The starting design is a 119-residue nanobody that sits against a helical stretch of its target, a protein adenylyltransferase, using all three CDR loops and part of its framework. Every structure and binding effect described here comes from computation rather than experiment.

Target sequence: MQLKKIKEILKKHENELREKFGIREIMIFGSTVRGEATEKSDVDILAEFEKDISLLDLVKAELYISRLLGIKVDLIPKEDLREELKDRILREAVPI

Starting nanobody: EVQLVESGGGLVQAGGSLRLFCAASGFTVSNYDIAWLRQAPGKRREWVALISPSGELLYAKSVKDRFTISRDNAKNTVSLQMNSLKPEDTAIYFCAKGRNRKSEGSLSWGQGTQVTVSS

The two are predicted to dock like this:
């Protein structure tokens, strides 16, 4: 699935994601953004949450977004980025 | 010191069963989300099953109705009963303690236990 379509679907559901999961900001990064995605590639999504989120709720959000896109999603809270990767990921990440 | 030790992995024929155990020390398992995750060769790690402090259960679609997560608070352990195993279940299985809101990555991991399902 191409980056443009992923952004379109997520933008369409942005209010729903905020209401259901407290997602304030959504960005896409990784191979999808670099044009290197394969059929097996997960879609890497970076999210900022309004409040702390439990592992249970994070997994629920990930599953929900994966269902919207029809693709396996790796949903990462922005606060969970490892410092070693933070600059690279934030530089390449694109908002929806 | 927080520690998670997985055990119970092995080689099994397709259609068979295994039971994995996660022994925890340094924390009380009933106070955290505890998850089983797995990583197959050449693939990213994926979650498999989760139990919350309140006892809410969540399963990946690929394992629902075949796997059962359970918690033994007296032994401070979490287990994963795996039935009707398939070759695609072959992976290293990890037990993970859920978010500590202040830690990077927010998960604590064990070293994993290998599950190999032959056809």
């Amino acid at each position: 699935m191409q980056l443009k379509k992923i952004k379109e679907i997520l933008k369409k559901h942005e209010n729903e994601l905020r209401e259901k999961f407290g997602i304030r900001e959504i960005m896409i990064f990784g191979s999808t953004v670099r044009g290197e995605a394969t059929e097996k590639s997960d879609v890497d999504i970076l999210a900022e949450f309004e409040k702390d989120i439990s592992l249970l709720d994070l997994v629920k959000a990930e599953l929900y977004i994966s269902r919207l896109l029809g693709i396996k999603v790796d949903l990462i809270p922005k606060e969970d980025l490892r410092e070693e990767l933070k600059d690279r990921i934030l530089r390449e990440a694109v908002p929806i | 010191e927080v520690q998670l030790v997985e055990s119970g992995g092995g080689l099994v024929q397709a259609g068979g069963s295994l039971r994995l155990f996660c022994a925890a020390s340094g924390f009380t398992v009933s106070n955290y989300d505890i998850a089983w995750l797995r990583q197959a060769p050449g693939k990213r790690r994926e979650w498999v099953a989760l139990i919350s402090p309140s006892g809410e259960l969540l399963y990946a679609k690929s394992v629902k109705d075949r796997f059962t997560i359970s918690r033994d608070n007296a032994k401070n352990t979490v287990s994963l009963q795996m039935n009707s195993l398939k070759p695609e279940d072959t992976a290293i299985y990890f037990c993970a303690k859920g978010r500590n809101r202040k830690s990077e990555g927010s998960l604590s991991w064990g070293q994993g236990t290998q599950v190999t399902v032959s056809s």

Numbering runs sequentially along each chain, not by an antibody scheme. The binder's Asp33 hydrogen-bonds to the backbone of target Leu55 and Leu56, while its Trp47, Leu50, Leu58 and Leu107 cover a hydrophobic patch formed by target Leu55, Leu56, Val59 and Leu63. Salt bridges link binder Arg44 to target Asp44 and Asp74, and likewise Glu46 to Lys72, Glu56 to Lys60, and Arg99 to Glu79 and Asp80.

## Tyrosine at 104

What does E104Y do in CDR3? Predicted binding is improved. The glutamate has no stable partner, whereas the tyrosine lies against target Phe29, Asp44, Ile76 and Ile89, a mostly hydrophobic surface that probably suits a ring better than a charge. The nanobody shifts, its Arg99 reaches target Leu58, and this variant becomes the parent.

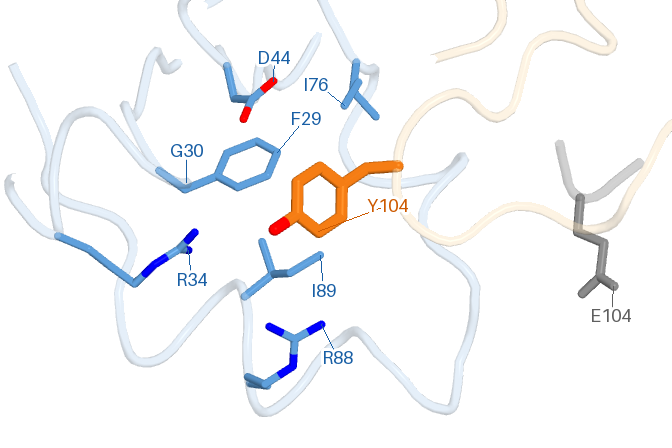
E104Y, with the old side chain in gray overlaid on the new pose, the new one in orange, and target residues including Phe29, Asp44, Ile76 and Ile89 in blue. The close-ups each come from a single predicted structure, whose polar contacts are dashed; a bond that most other predictions lack is treated as absent in the text.

## Threonine at 33, glutamine at 105

How does D33T/G105Q fare? Predicted affinity is far lower. In the parent, Asp33 bonds to the target backbone and the backbone of Gly105 bonds to target Arg82. The variant cannot be placed reliably on the target, and either swap could be responsible.

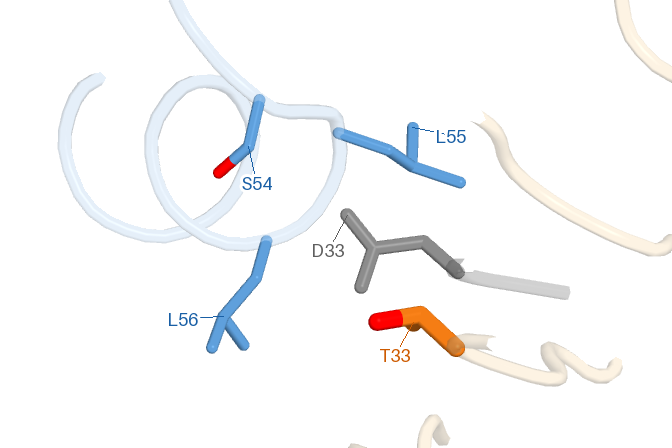
D33T beside target Ser54, Leu55 and Leu56.

## Lysine at 104

What follows from Y104K? Predicted binding is reduced. Lysine leaves the tyrosine's site and rests against target Glu79. As the pose moves, binder Arg99 loses target Ile53 and Leu58, and a regained contact between binder Leu107 and target Leu55 apparently cannot compensate.

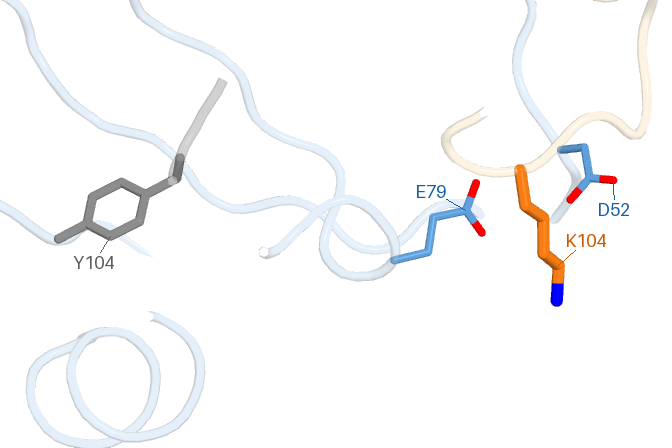
Y104K with target Asp52 and Glu79, the old binder overlaid on the new pose.

## Histidine at 101, threonine at 102

What happens with R101H/K102T? Predicted affinity is higher, and both swaps join E104Y in the parent. Histidine keeps the arginine's contact with target Leu55, trades the salt bridge to Glu62 for a hydrogen bond, and adds target Leu58 and Val59. Its compact ring may fit the helix more closely.

Binder Thr102 rests on target Asp74, whereas Lys102 only grazes Asp80 and Arg82. Elsewhere, binder Arg44, Leu58 and Ser103 gain contacts with target Asp42, Leu63 and Arg82, respectively. Neither swap can be credited alone.

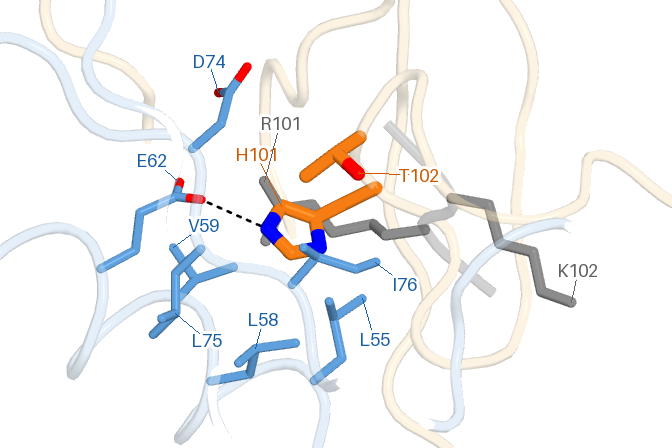
R101H/K102T with target residues including Leu55, Leu58, Val59, Glu62 and Asp74.

## Isoleucine at 33, lysine at 99

Where does D33I/R99K lead? Predicted binding is greatly reduced, and no dependable pose emerges. The pair removes both Asp33's carboxylate and the arginine that bonds to target Ile53, Glu79 and Asp80, so the two effects cannot be separated here.

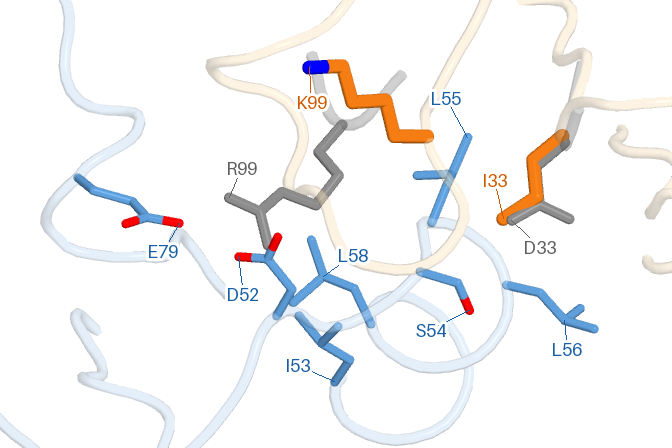
D33I/R99K laid onto the parent's pose, near target residues including Ile53, Leu55, Leu56 and Glu79.

## Tryptophan at 33, arginine at 101

What about D33W/H101R? Predicted affinity is much lower, with the binder's placement uncertain. Tryptophan is bulky and cannot accept the aspartate's hydrogen bonds, but removing His101 from the target helix may also contribute.

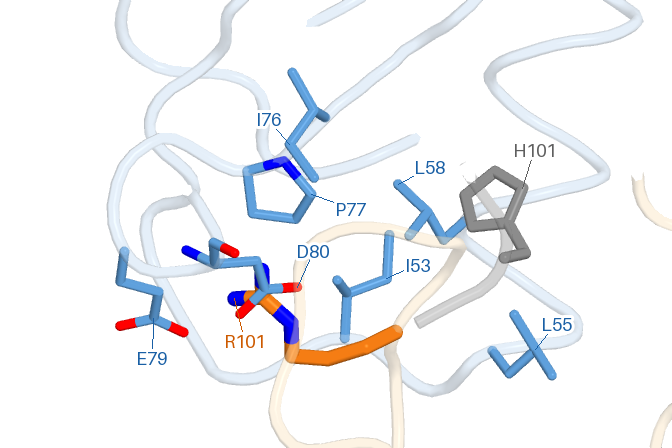
H101R laid onto the parent's pose, near target residues including Leu55, Leu58, Glu79 and Asp80.

## Lysine at 33

How does D33K behave on its own? Predicted binding is sharply reduced, and this single swap is enough to leave the pose unresolved. Target Leu55 and Leu56 lie at the start of a helix, where exposed backbone NH groups welcome a negative hydrogen-bond acceptor. Asp33 probably caps that helix end, which lysine cannot do.

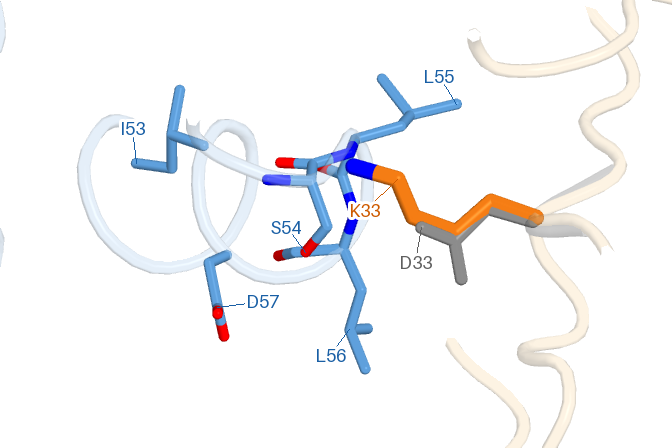
D33K laid onto the parent's pose, beside target Ile53 through Asp57.

## Arginine at 101, phenylalanine at 104

What comes of H101R/Y104F? Predicted affinity is far lower. The binder repositions, with Arg101 leaving the histidine's place on the helix and merely brushing target Asp52, Ile53 and Ser54. Phe104 abandons the tyrosine's site for target Leu55 and Leu58.

In this parent, Tyr104 hydrogen-bonds to target Asp44 and, backbone to backbone, to Arg82. The missing hydroxyl may therefore matter, though the accompanying swap leaves that unproven.

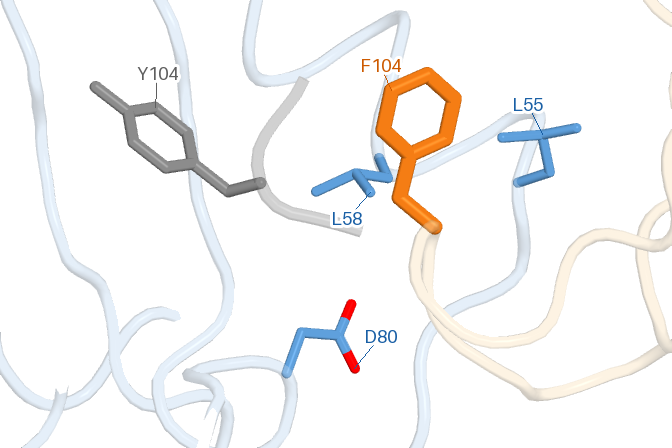
Y104F with target Leu55, Leu58 and Asp80, the old binder overlaid on the new pose.

## Lysine at 99

What does R99K do alone? Predicted binding is strongly reduced, although the charge is kept. Arginine bonds to the backbone of target Ile53, lies along Ser54, Leu55 and Leu58, and pairs with Glu79 and Asp80. Lysine only skims Leu55, and in the altered pose binder His101 loses target Leu55 and Leu58. Arginine's broad guanidinium group seems able to join partners that a single amine cannot.

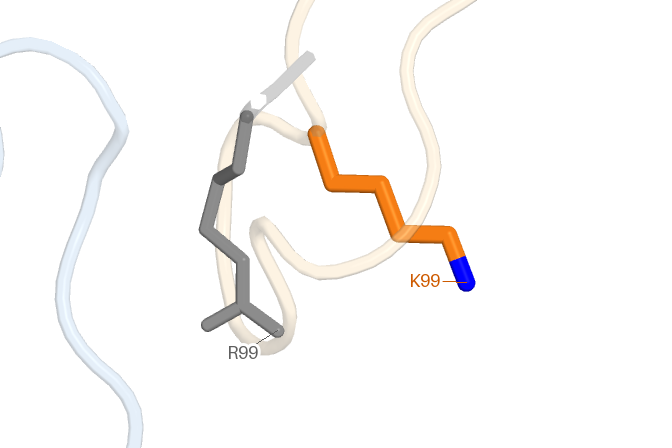
R99K, with the old binder overlaid on the new pose and no target residue near enough to draw.

## Leucine at 104

How does Y104L compare with the parent? Its predicted affinity is much lower. Leucine misses the tyrosine's site and makes only glancing contact with target Leu55 and Leu58, while the shifted binder's Arg99 loses target Ile53 and Leu58. Hydrophobicity alone appears insufficient here.

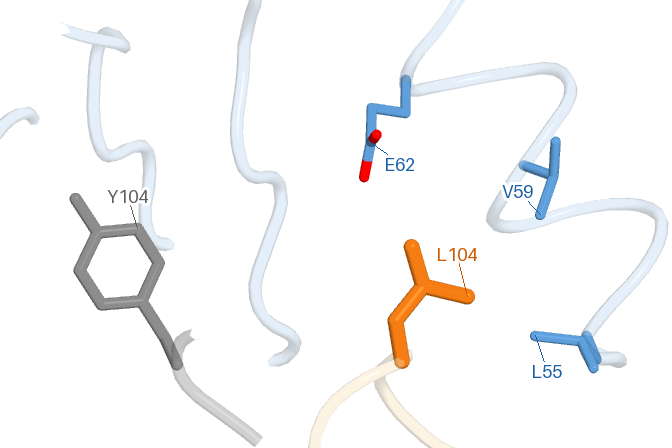
Y104L with target Leu55, Val59 and Glu62, the old binder overlaid on the new pose.

## Tryptophan at 99

What is the effect of R99W? Predicted binding is reduced. Tryptophan lies against target Leu55, Leu58, Pro77 and Asp80 but lacks the arginine's salt bridges and backbone bond. Binder Trp47 also loses its hydrogen bond to target Glu62. The retained packing may explain why this costs less than lysine.

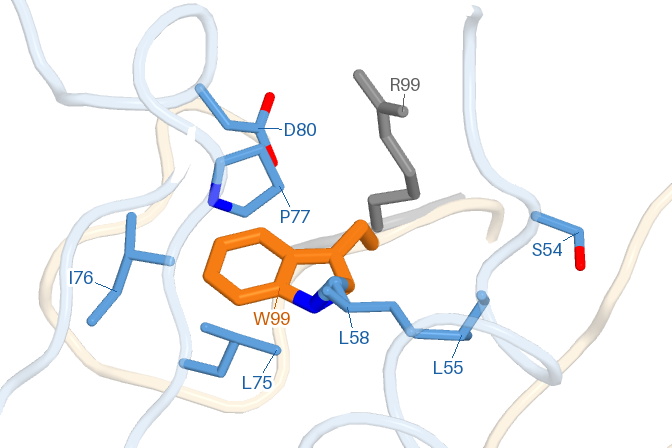
R99W among target residues including Leu55, Leu58, Pro77 and Asp80.

## Alanine at 104

What does Y104A bring? Predicted affinity is far lower. Alanine keeps none of the tyrosine's contacts, the pose changes, and binder Arg99 again loses target Ile53 and Leu58. This suggests that the tyrosine helps hold other parts of CDR3 in place.

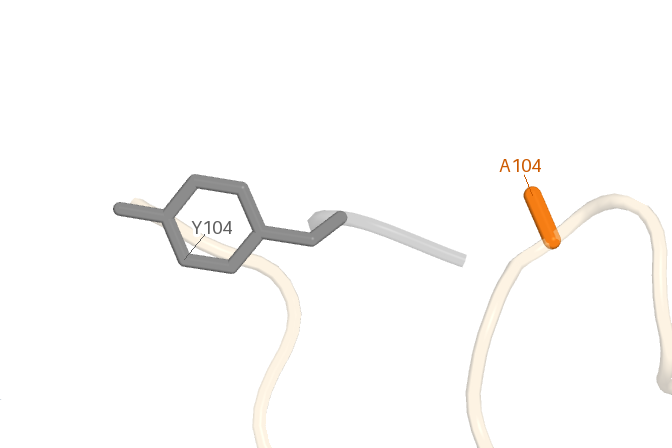
Y104A, with the old binder overlaid on the new pose and no target residue within drawing range.

## Aspartate at 104

And Y104D? Predicted binding is greatly reduced. Like the original glutamate, aspartate finds no lasting contact, plausibly because an acid is ill suited to a hydrophobic site beside target Asp44. The binder moves, and its Arg44 and Arg99 lose target Asp42 and Ile53, respectively.

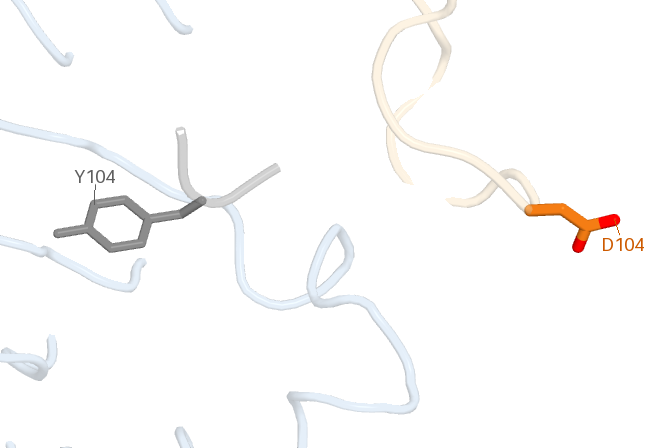
Y104D, with the old binder overlaid on the new pose and no target residue close enough to show.

## Glycine at 58

What happens with L58G in CDR2? Predicted affinity is much lower. The binder's leucine covers target Leu56, Val59 and Leu63, and glycine has no side chain to do so. Binder Asp33 also loses its bond to target Leu56, hinting that this packing supports the helix cap.

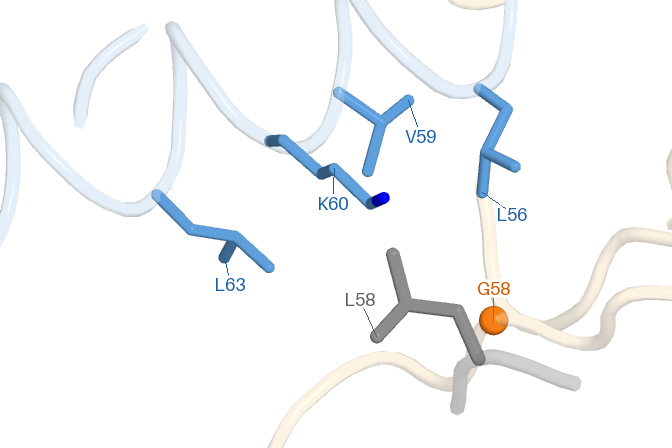
Binder swap L58G facing target Leu56, Val59, Lys60 and Leu63.

## Glycine at 33

How does D33G turn out? Predicted binding is severely reduced, with no trustworthy pose. Glycine is too small to crowd the helix, so the likelier cause is losing the aspartate's bonds to target Leu55 and Leu56.

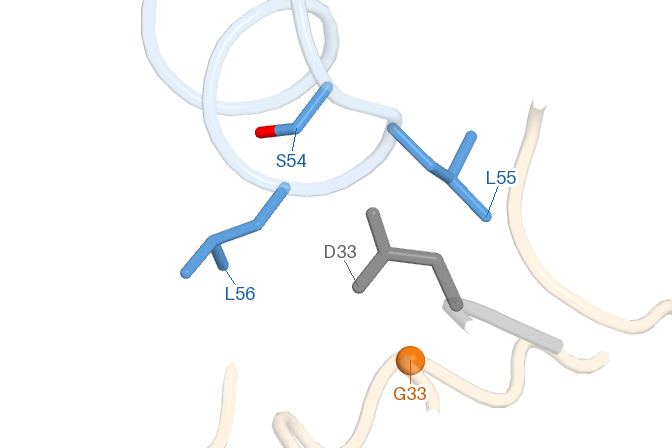
D33G beside target Ser54, Leu55 and Leu56.

## Isoleucine at 50

What does L50I do in CDR2? Predicted binding is improved, and the swap is kept. Isoleucine retains the leucine's contacts with target Leu55 and Leu56 and adds Val59. Branching closer to the backbone probably fits this face of the helix more snugly.

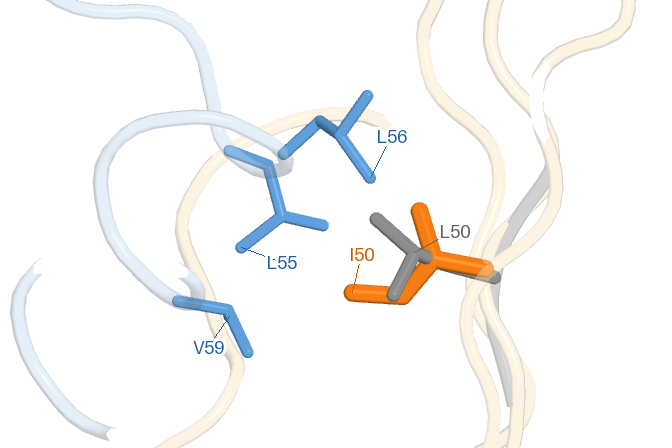
L50I against target Leu55, Leu56 and Val59.

## What this target wants

The best design carries L50I/R101H/K102T/E104Y, with a confidently modelled interface and far higher predicted affinity than the start.

Final nanobody: EVQLVESGGGLVQAGGSLRLFCAASGFTVSNYDIAWLRQAPGKRREWVAIISPSGELLYAKSVKDRFTISRDNAKNTVSLQMNSLKPEDTAIYFCAKGRNHTSYGSLSWGQGTQVTVSS

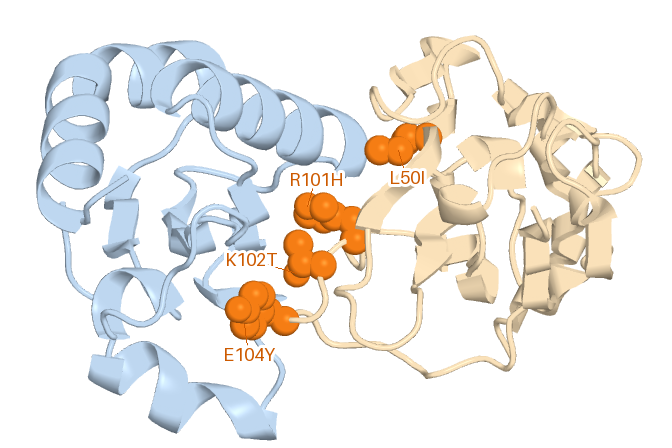
The whole final complex, with the target pale blue, the binder pale orange and the changed side chains as orange spheres.

The predictions favor three specific binder anchors. Asp33 accepts hydrogen bonds at the start of the target helix. Arg99 joins the backbone of target Ile53 to the acids Asp52, Glu79 and Asp80. Tyr104 sets a ring against target Phe29, Ile76 and Ile89 while bonding to Asp44.

They also favor hydrophobic cover for the helix from binder Trp47, Ile50 and Leu58, with His101 and Thr102 taken as a pair. The salt bridges of binder Arg44, Glu46 and Glu56 are present in the final design, though no swap tests them.

The changes to avoid are replacing Asp33, stripping the side chain from binder position 58, and putting a charged, small or aliphatic residue at 104. Even keeping the charge is no guarantee, as lysine at 99 shows: the predictions favor anchors that match the target in both shape and hydrogen bonding.